Substitutions in a helical minibinder against an FHA domain-containing protein

A loop tryptophan is the most distinctive residue of this site on an FHA domain-containing protein from Actinomycetes. Nearby lie a nonpolar patch of proline, leucine and alanine and a helix bearing acidic side chains. All structures here are computed, and every verdict on binding comes from a prediction rather than a measurement.

Target: MGILDRIERGLDRGVTSVFSPGRGQLKPLDLAQGLKRECDDQIQVLDRTRTLAPNVYTIYLHSQDHERFASWQDTLLDELQRVLMEHAEKQRYMFVGGVHVDLAADDEVRAGRFETESRTERGSVAPATGAARTESGGSPIVEIDGQQYLLTGPVTVIGRGGDADIILEDTGVSRHHLELRTDASVGNEPAGGLVATDLGSTNGTFVDGERITTPVALQDRSLIKIGRTRLTVLLPAAGPVTW

Starting binder, 76 residues: QKLTLKELIKTWDYLYKQLMQAAKELPEALKNGADDEEIEEIIEEMEMLIILMIKILDKMKENDEFYRYFRRRRRR

Backbone model:
């Protein structure tokens, strides 16, 4: 008798006999393990250094099982997302968009079981895993408050507004404060860098201590300050890394 | 979607009961010679339950009524 079976008996005390052997109930660990299996099953190997994982997941549960999670679903989903990102870090998988997990009721799914679907949905940013930090020419990374964001699209808007690509909770930051572009250059600079543009912010954008008034090409480890927030830019090395 | 303090306490109690059940099963599994994979699964369930309980507690601390509820109990 596993731990899930004991959980189900405890939950059924108001409806069924306390001492009756019961069938196992789905538990949070079952869902976490299912997500990791779906993730592993749906990877896409791009080359020697890049393995992509899906970033959007839906777990389908019978309504009976879904009901046990529904009242605290947001807390559960937040933890499932964390577990999935931790798994991708260990496996050296990369994402190309924000990681999302959802639960859905579907009575075609048998009680005590679940089904998982996934897809890859490209976004402007993704959580940076350890694989994204390789020298193999990955996308630029922005580090803010210990969190690393992989820039997976050509344009990334940073600000306090809910429609920004990276949302900051800093009242000194404008709703659309800073734009980072991978598809632009400054002057006669070669293409392929990262360009910062202040979007008319109230408090300004500072790159390595200097307020910018025109687009500026960033360098590896450039320090950007907006409001009270500091961002560090990590640019990939040119060309593939071979050993 | 925000939960009331009562709902958060109820959820925490649910997770706590699940954790205590898993904690009772661990010594029984060890006594019965369960293999490493079975033991690890019980430990992983306990770890996930603890993390979820901590997250629920954090949400309680953010609730406007949390400190009034526990301050009143301390005075008794």
């Amino acid at each position: 008798m596993g731990i899930l079976d004991r959980i189900e008996r405890g939950l059924d005390r108001g409806v069924t006999s306390v001492f009756s052997p019961g069938r196992g109930q789905l538990k949070p660990l079952d869902l976490a393990q299912g997500l990791k299996r779906e993730c592993d099953d749906q990877i896409q190997v791009l080359d020697r250094t890049r393995t992509l994982a899906p970033n959007v997941y839906t777990i389908y549960l019978h309504s009976q099982d879904h009901e046990r999670f529904a009242s605290w679903q947001d807390t559960l989903l937040d933890e499932l997302q964390r577990v999935l990102m931790e798994h991708a870090e260990k496996q050296r998988y990369m994402f190309v968009g924000g990681v999302h997990v959802d639960l859905a009721a579907d009575d075609e799914v048998r009680a005590g079981r679940f089904e998982t679907e996934s897809r890859t949905e490209r976004g402007s940013v993704a959580p940076a895993t350890g694989a994204a930090r390789t020298e193999s020419g990955g996308s630029p990374i922005v580090e803010i408050d210990g969190q690393q964001y992989l820039l997976t699209g050509p344009v990334t808007v940073i600000g306090r507004g809910g429609d920004a690509d990276i949302i900051l909770e800093d009242t000194g930051v404008s709703r659309h404060h800073l734009e980072l572009r991978t598809d632009a250059s400054v002057g006669n600079e070669p293409a392929g860098g990262l360009v910062a543009t202040d979007l008319g912010s109230t408090n300004g954008t500072f790159v390595d201590g200097e307020r910018i008034t025109t687009p500026v090409a960033l360098q590896d480890r450039s320090l950007i300050k907006i409001g009270r927030t500091r961002l560090t830019v990590l640019l990939p090395a040119a060309g593939p890394v071979t050993w | 979607q925000k939960l009331t303090l009562k709902e958060l306490i109820k959820t925490w109690d649910y997770l706590y009961k699940q954790l205590m059940q898993a904690a009772k099963e661990l010594p029984e599994a060890l006594k019965n010679g369960a293999d490493d994979e079975e033991i690890e699964e019980i430990i992983e369930e306990m770890e996930m339950l603890i993390i979820l309980m901590i997250k629920i507690l954090d949400k309680m601390k953010e609730n406007d009524e949390f400190y009034r509820y526990f301050r009143r109990r301390r005075r008794r």

In the starting model, which is the first baseline, binder helix 1 rests T11, Y14 and L15 against the target's W72. On helix 2, M48 covers target P28, L29 and A32, L52 lies between P28 and W72, and K55 forms salt bridges with target D78 and E79.

Step 1 is L15F/E25Y, both in helix 1. L15 touches target W72, while E25 has no stable partner. The variant is expected to be a weaker binder. It cannot be placed reliably on the target, and this step alone cannot separate the two substitutions.

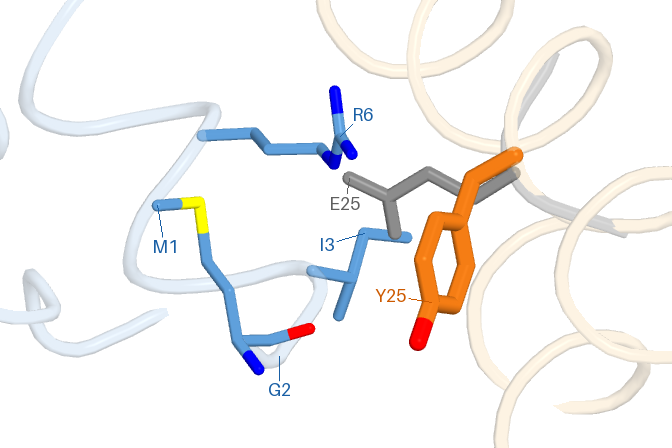
E25Y overlaid on the earlier pose, with the old side chain gray, the new one orange, and target M1, G2, I3 and R6 blue. These views use one predicted model apiece and draw its polar contacts as dashes; the text counts only contacts that most of the models share.

Step 2, E45P, replaces a helix 2 glutamate that lies against target K27 and L29. The predicted effect is negative, and the binding position becomes uncertain. Proline lacks the backbone NH that a helix needs for hydrogen bonding, which may contribute.

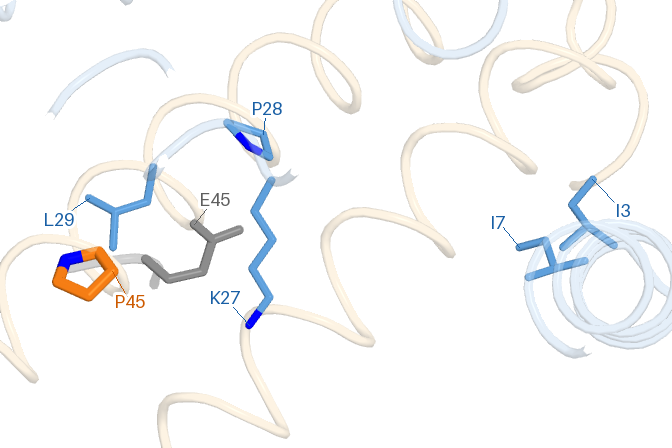
E45P beside target K27, P28 and L29.

Step 3 changes the same neighbor of target K27 and L29 with E45M. A much weaker binder is expected, again without a dependable pose. Methionine suits helices, so backbone disruption cannot explain both results. Losing a negative charge near K27 may be costly in this background.

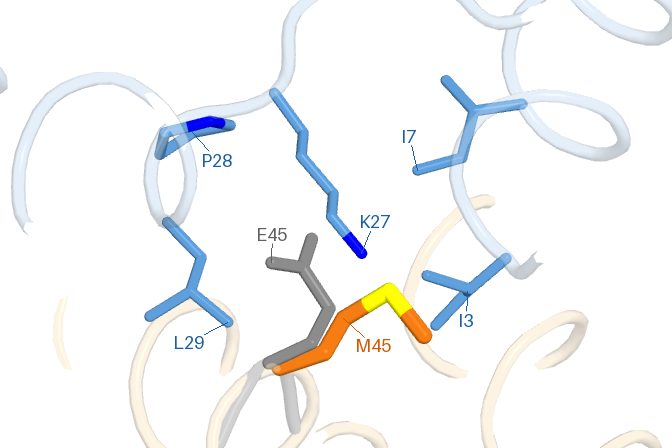
E45M overlaid on the earlier pose, near target K27, P28 and L29.

Step 4 is K59T, at a helix 2 lysine that only grazes target T75. Predicted binding is essentially unchanged, and the baseline stays. T59 makes no lasting contact, the pose shifts, and binder L3 reaches target W72. The lysine probably contributes little.

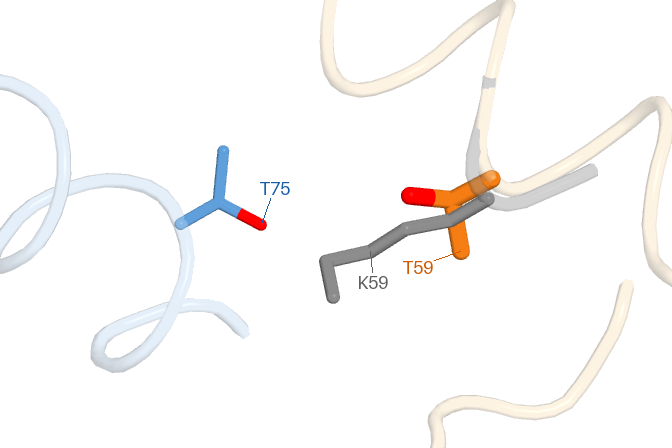
K59T beside target T75.

Step 5, M48L, alters the methionine covering target P28, L29 and A32. The predicted effect is negative. L48 keeps P28 and L29 but trades A32 for E79. Binder K55 stops packing against E79, although contacts appear elsewhere, including a salt bridge from binder E44 to target K36. The shorter, branched leucine may fit the patch differently and displace its neighbors.

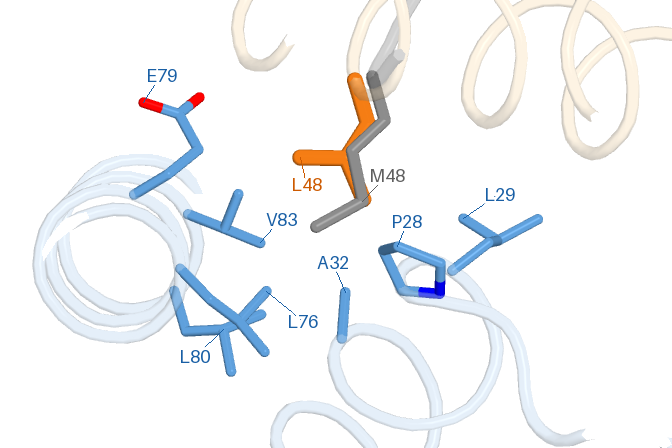
M48L among target P28, L29, A32 and E79.

Step 6 is Q21E/E45L. Q21 in helix 1 has no regular target contact, and E45 meets target K27 and L29. This pair is expected to give a weaker binder. No trustworthy pose emerges, and either substitution could be responsible.

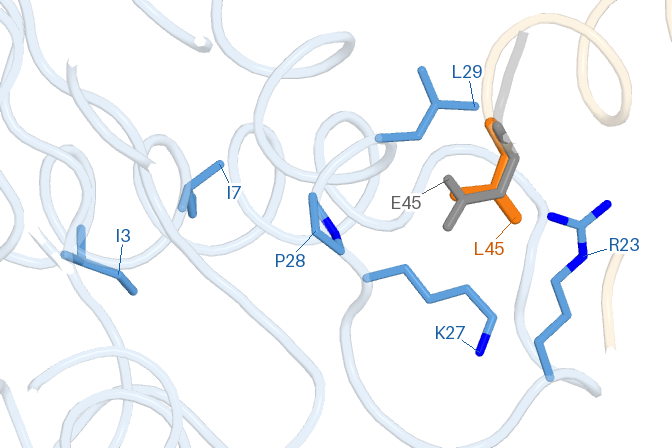
E45L with target R23, K27, P28 and L29.

Step 7 makes L15F alone, at the leucine against target W72. Its predicted effect is negative, with the binder's placement unresolved. A rigid ring may be too bulky beside the tryptophan, and this substitution could account for the loss in step 1.

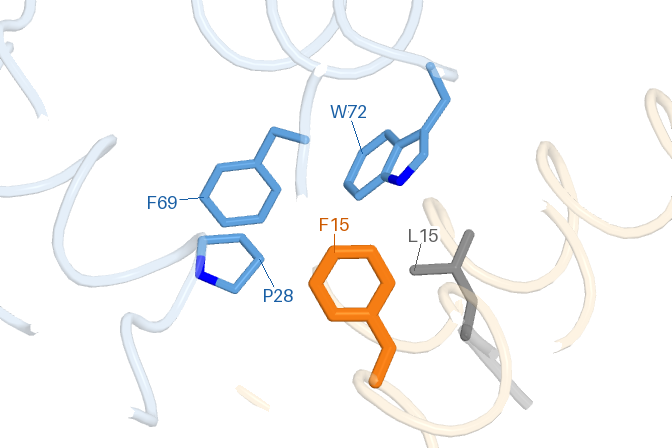
L15F near target P28, F69 and W72.

Step 8, E25K, reverses the charge of a helix 1 residue with no settled contact. The result is expected to be a stronger binder and becomes the baseline. Binder L3 gains contact with target W72, but K25 sits near target K27, where like charges should repel. The contacts do not explain the gain, since the L3 contact also appears in steps 4 and 5.

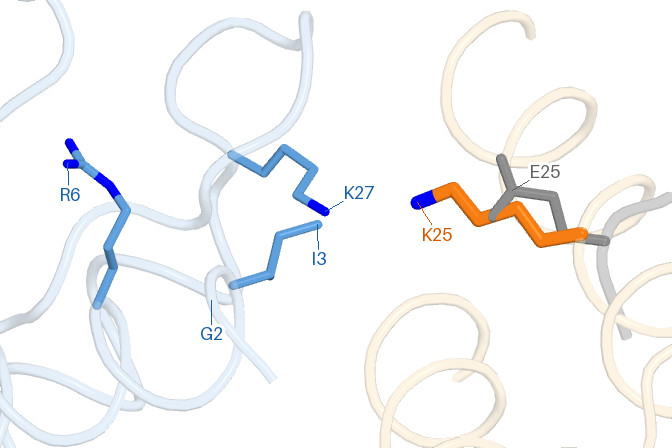
E25K near target G2, I3, R6 and K27.

Step 9 is Q1H/E41Y. Q1, in the terminal loop, touches target D74, and E41 in helix 2 brushes target L29 and Q33. The predicted effect is positive, and both substitutions join E25K in the baseline. Y41 lies against L29 and Q33 and hydrogen bonds to target D30, while H1 has no stable contact and binder L3 leaves target S71. Tyrosine plausibly helps by offering a ring to the leucine and a hydroxyl to the aspartate, though it is not tested alone.

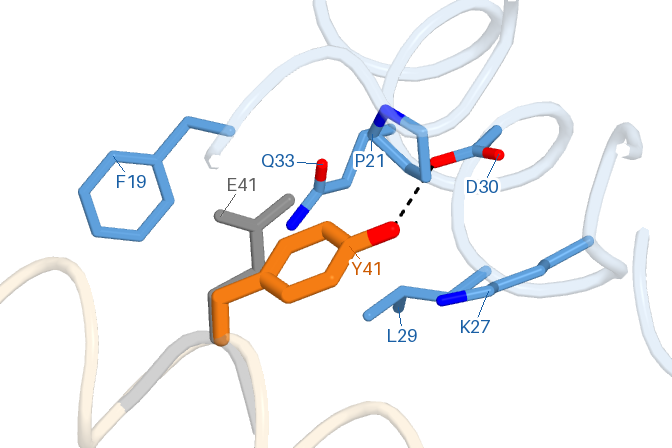
E41Y with target L29, D30 and Q33, the old binder overlaid on the new pose.

Step 10, L52F, enlarges the helix 2 leucine nestled among target P28, W72, T75 and E79. The predicted effect is strongly negative. F52 keeps those partners and adds L76, but binder K55 loses its salt bridge to target D78. The ring probably crowds a space that leucine already fills, so an added contact need not mean a better fit.

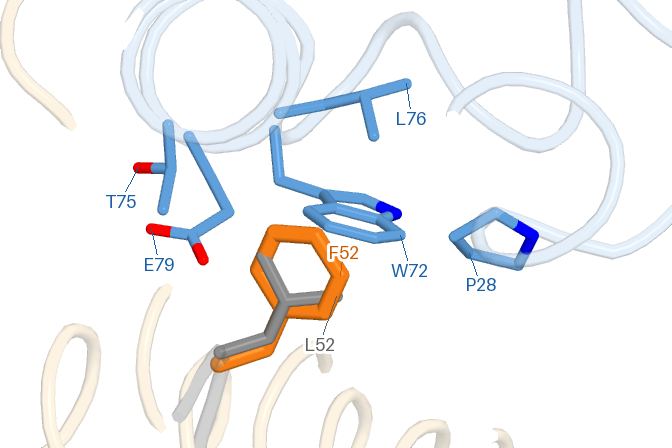
L52F among target P28, W72, T75, L76 and E79.

Step 11 is E45L/L49Y, one turn apart on helix 2. In the current baseline E45 forms a salt bridge with target K27, and L49 has no consistent partner. A stronger binder is expected, so both are carried forward. L45 rests on target K27 and L29, Y49 reaches P28, and binder K25 no longer sits close to K27. Broader nonpolar coverage may repay the lost salt bridge. Earlier variants lacking E45 all fare worse, so L45 may depend on Y49 or on the changed background.

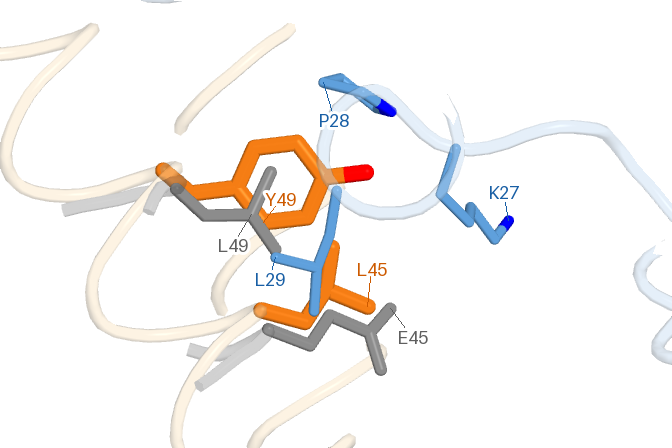
E45L/L49Y beside target K27, P28 and L29.

Step 12 is M48Q/K59E. M48 spans target P28, L29 and A32, while K59 skims T75. The variant is expected to be a far weaker binder. Q48 retains only L29, and E59 remains marginal. Binder E44 gains a hydrogen bond to target Q33, but binder K55 comes near the like-charged target R82. A polar amide on the nonpolar patch is the likelier cause, although the charge reversal at 59 may contribute.

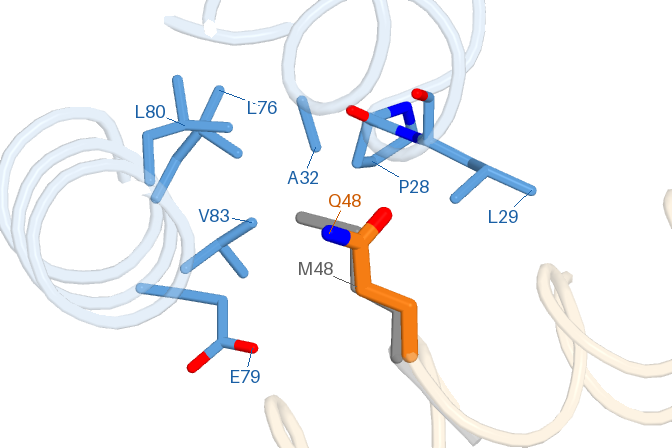
M48Q among target P28, L29, A32 and E79.

Step 13 is W12F/M48L. W12 in helix 1 makes no sustained contact, and M48 again starts on target P28, L29 and A32. The predicted effect is neutral, and neither substitution is kept. F12 stays unengaged, while L48 exchanges A32 for E79 as in step 5. Either the newer baseline or W12F might offset the earlier cost of leucine.

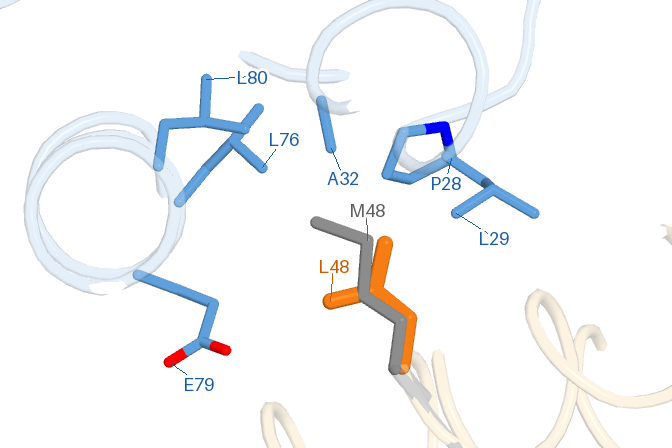
M48L with target P28, L29, A32, L76 and E79.

Step 14, E44V, replaces a helix 2 glutamate leaning on target L29. The variant is expected to bind about as well as the baseline, which stands. V44 touches the same leucine, suggesting that this contact needs a little aliphatic surface and no particular charge.

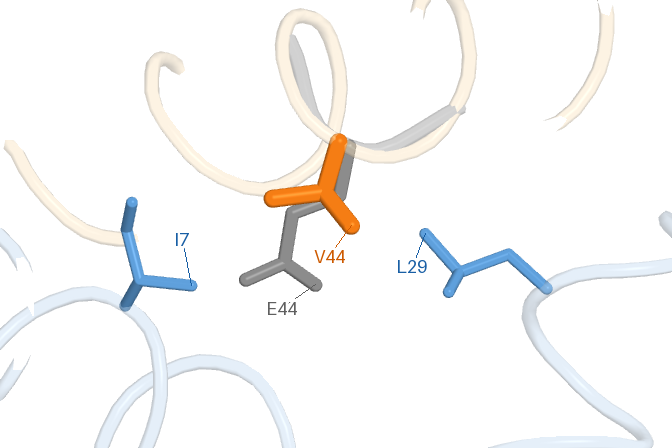
E44V with target I7 and L29, the old binder overlaid on the new pose.

Step 15, I9G, removes a helix 1 side chain that does not engage the target. No appreciable change is predicted, and the substitution is not adopted. G9 makes no contact either. Distance from the interface probably explains the tolerance, although glycine generally destabilizes helices.

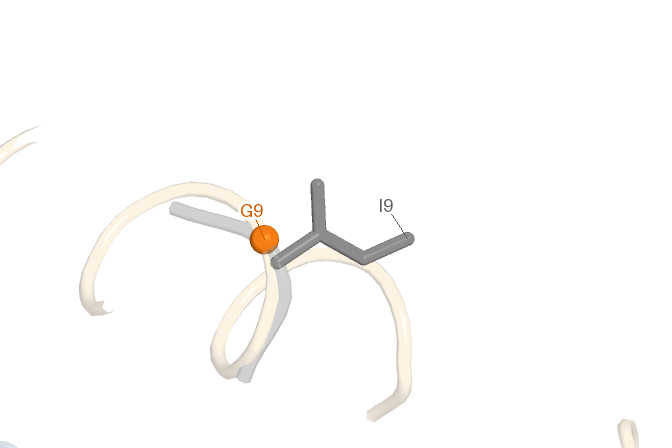
I9G, with the old binder overlaid on the new pose and no target residue close enough to draw.

The best design is the baseline from step 11, Q1H/E25K/E41Y/E45L/L49Y. It is expected to be a much stronger binder than the start, and its interface is modelled with confidence. In this model Y41 lies against target R23, L29 and D30 and keeps its hydrogen bond to D30.

Final binder: HKLTLKELIKTWDYLYKQLMQAAKKLPEALKNGADDEEIEYIIELMEMYIILMIKILDKMKENDEFYRYFRRRRRR

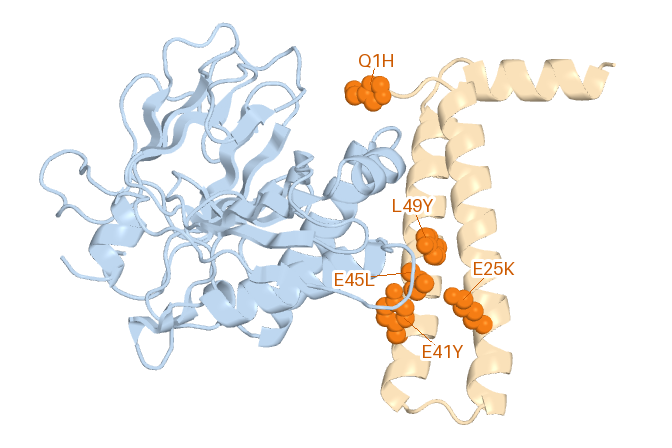
The final complex, with the target pale blue, the binder pale orange, and side chains that differ from the start as orange spheres.

The predictions favor a binder that covers target P28, L29 and A32 with one helix face while T11, Y14 and L15 surround target W72. The center suits aliphatic or flexible nonpolar side chains: leucine at binder positions 15 and 52, and methionine at 48. Along the target's acidic helix, binder I51 and I56 supply packing, and a positive side chain at 55 pairs with D78 and E79.

Toward the edge, the favored design has tyrosine at 41 to reach target D30, and leucine at 45 together with tyrosine at 49, all supported only by paired substitutions. Lysine at 25 is favored for no clear structural reason, and the changes tried at 9, 44 and, on its own, 59 matter little. The predictions argue against phenylalanine at 15 or 52, proline or methionine as a lone replacement for E45, and probably a polar side chain at 48.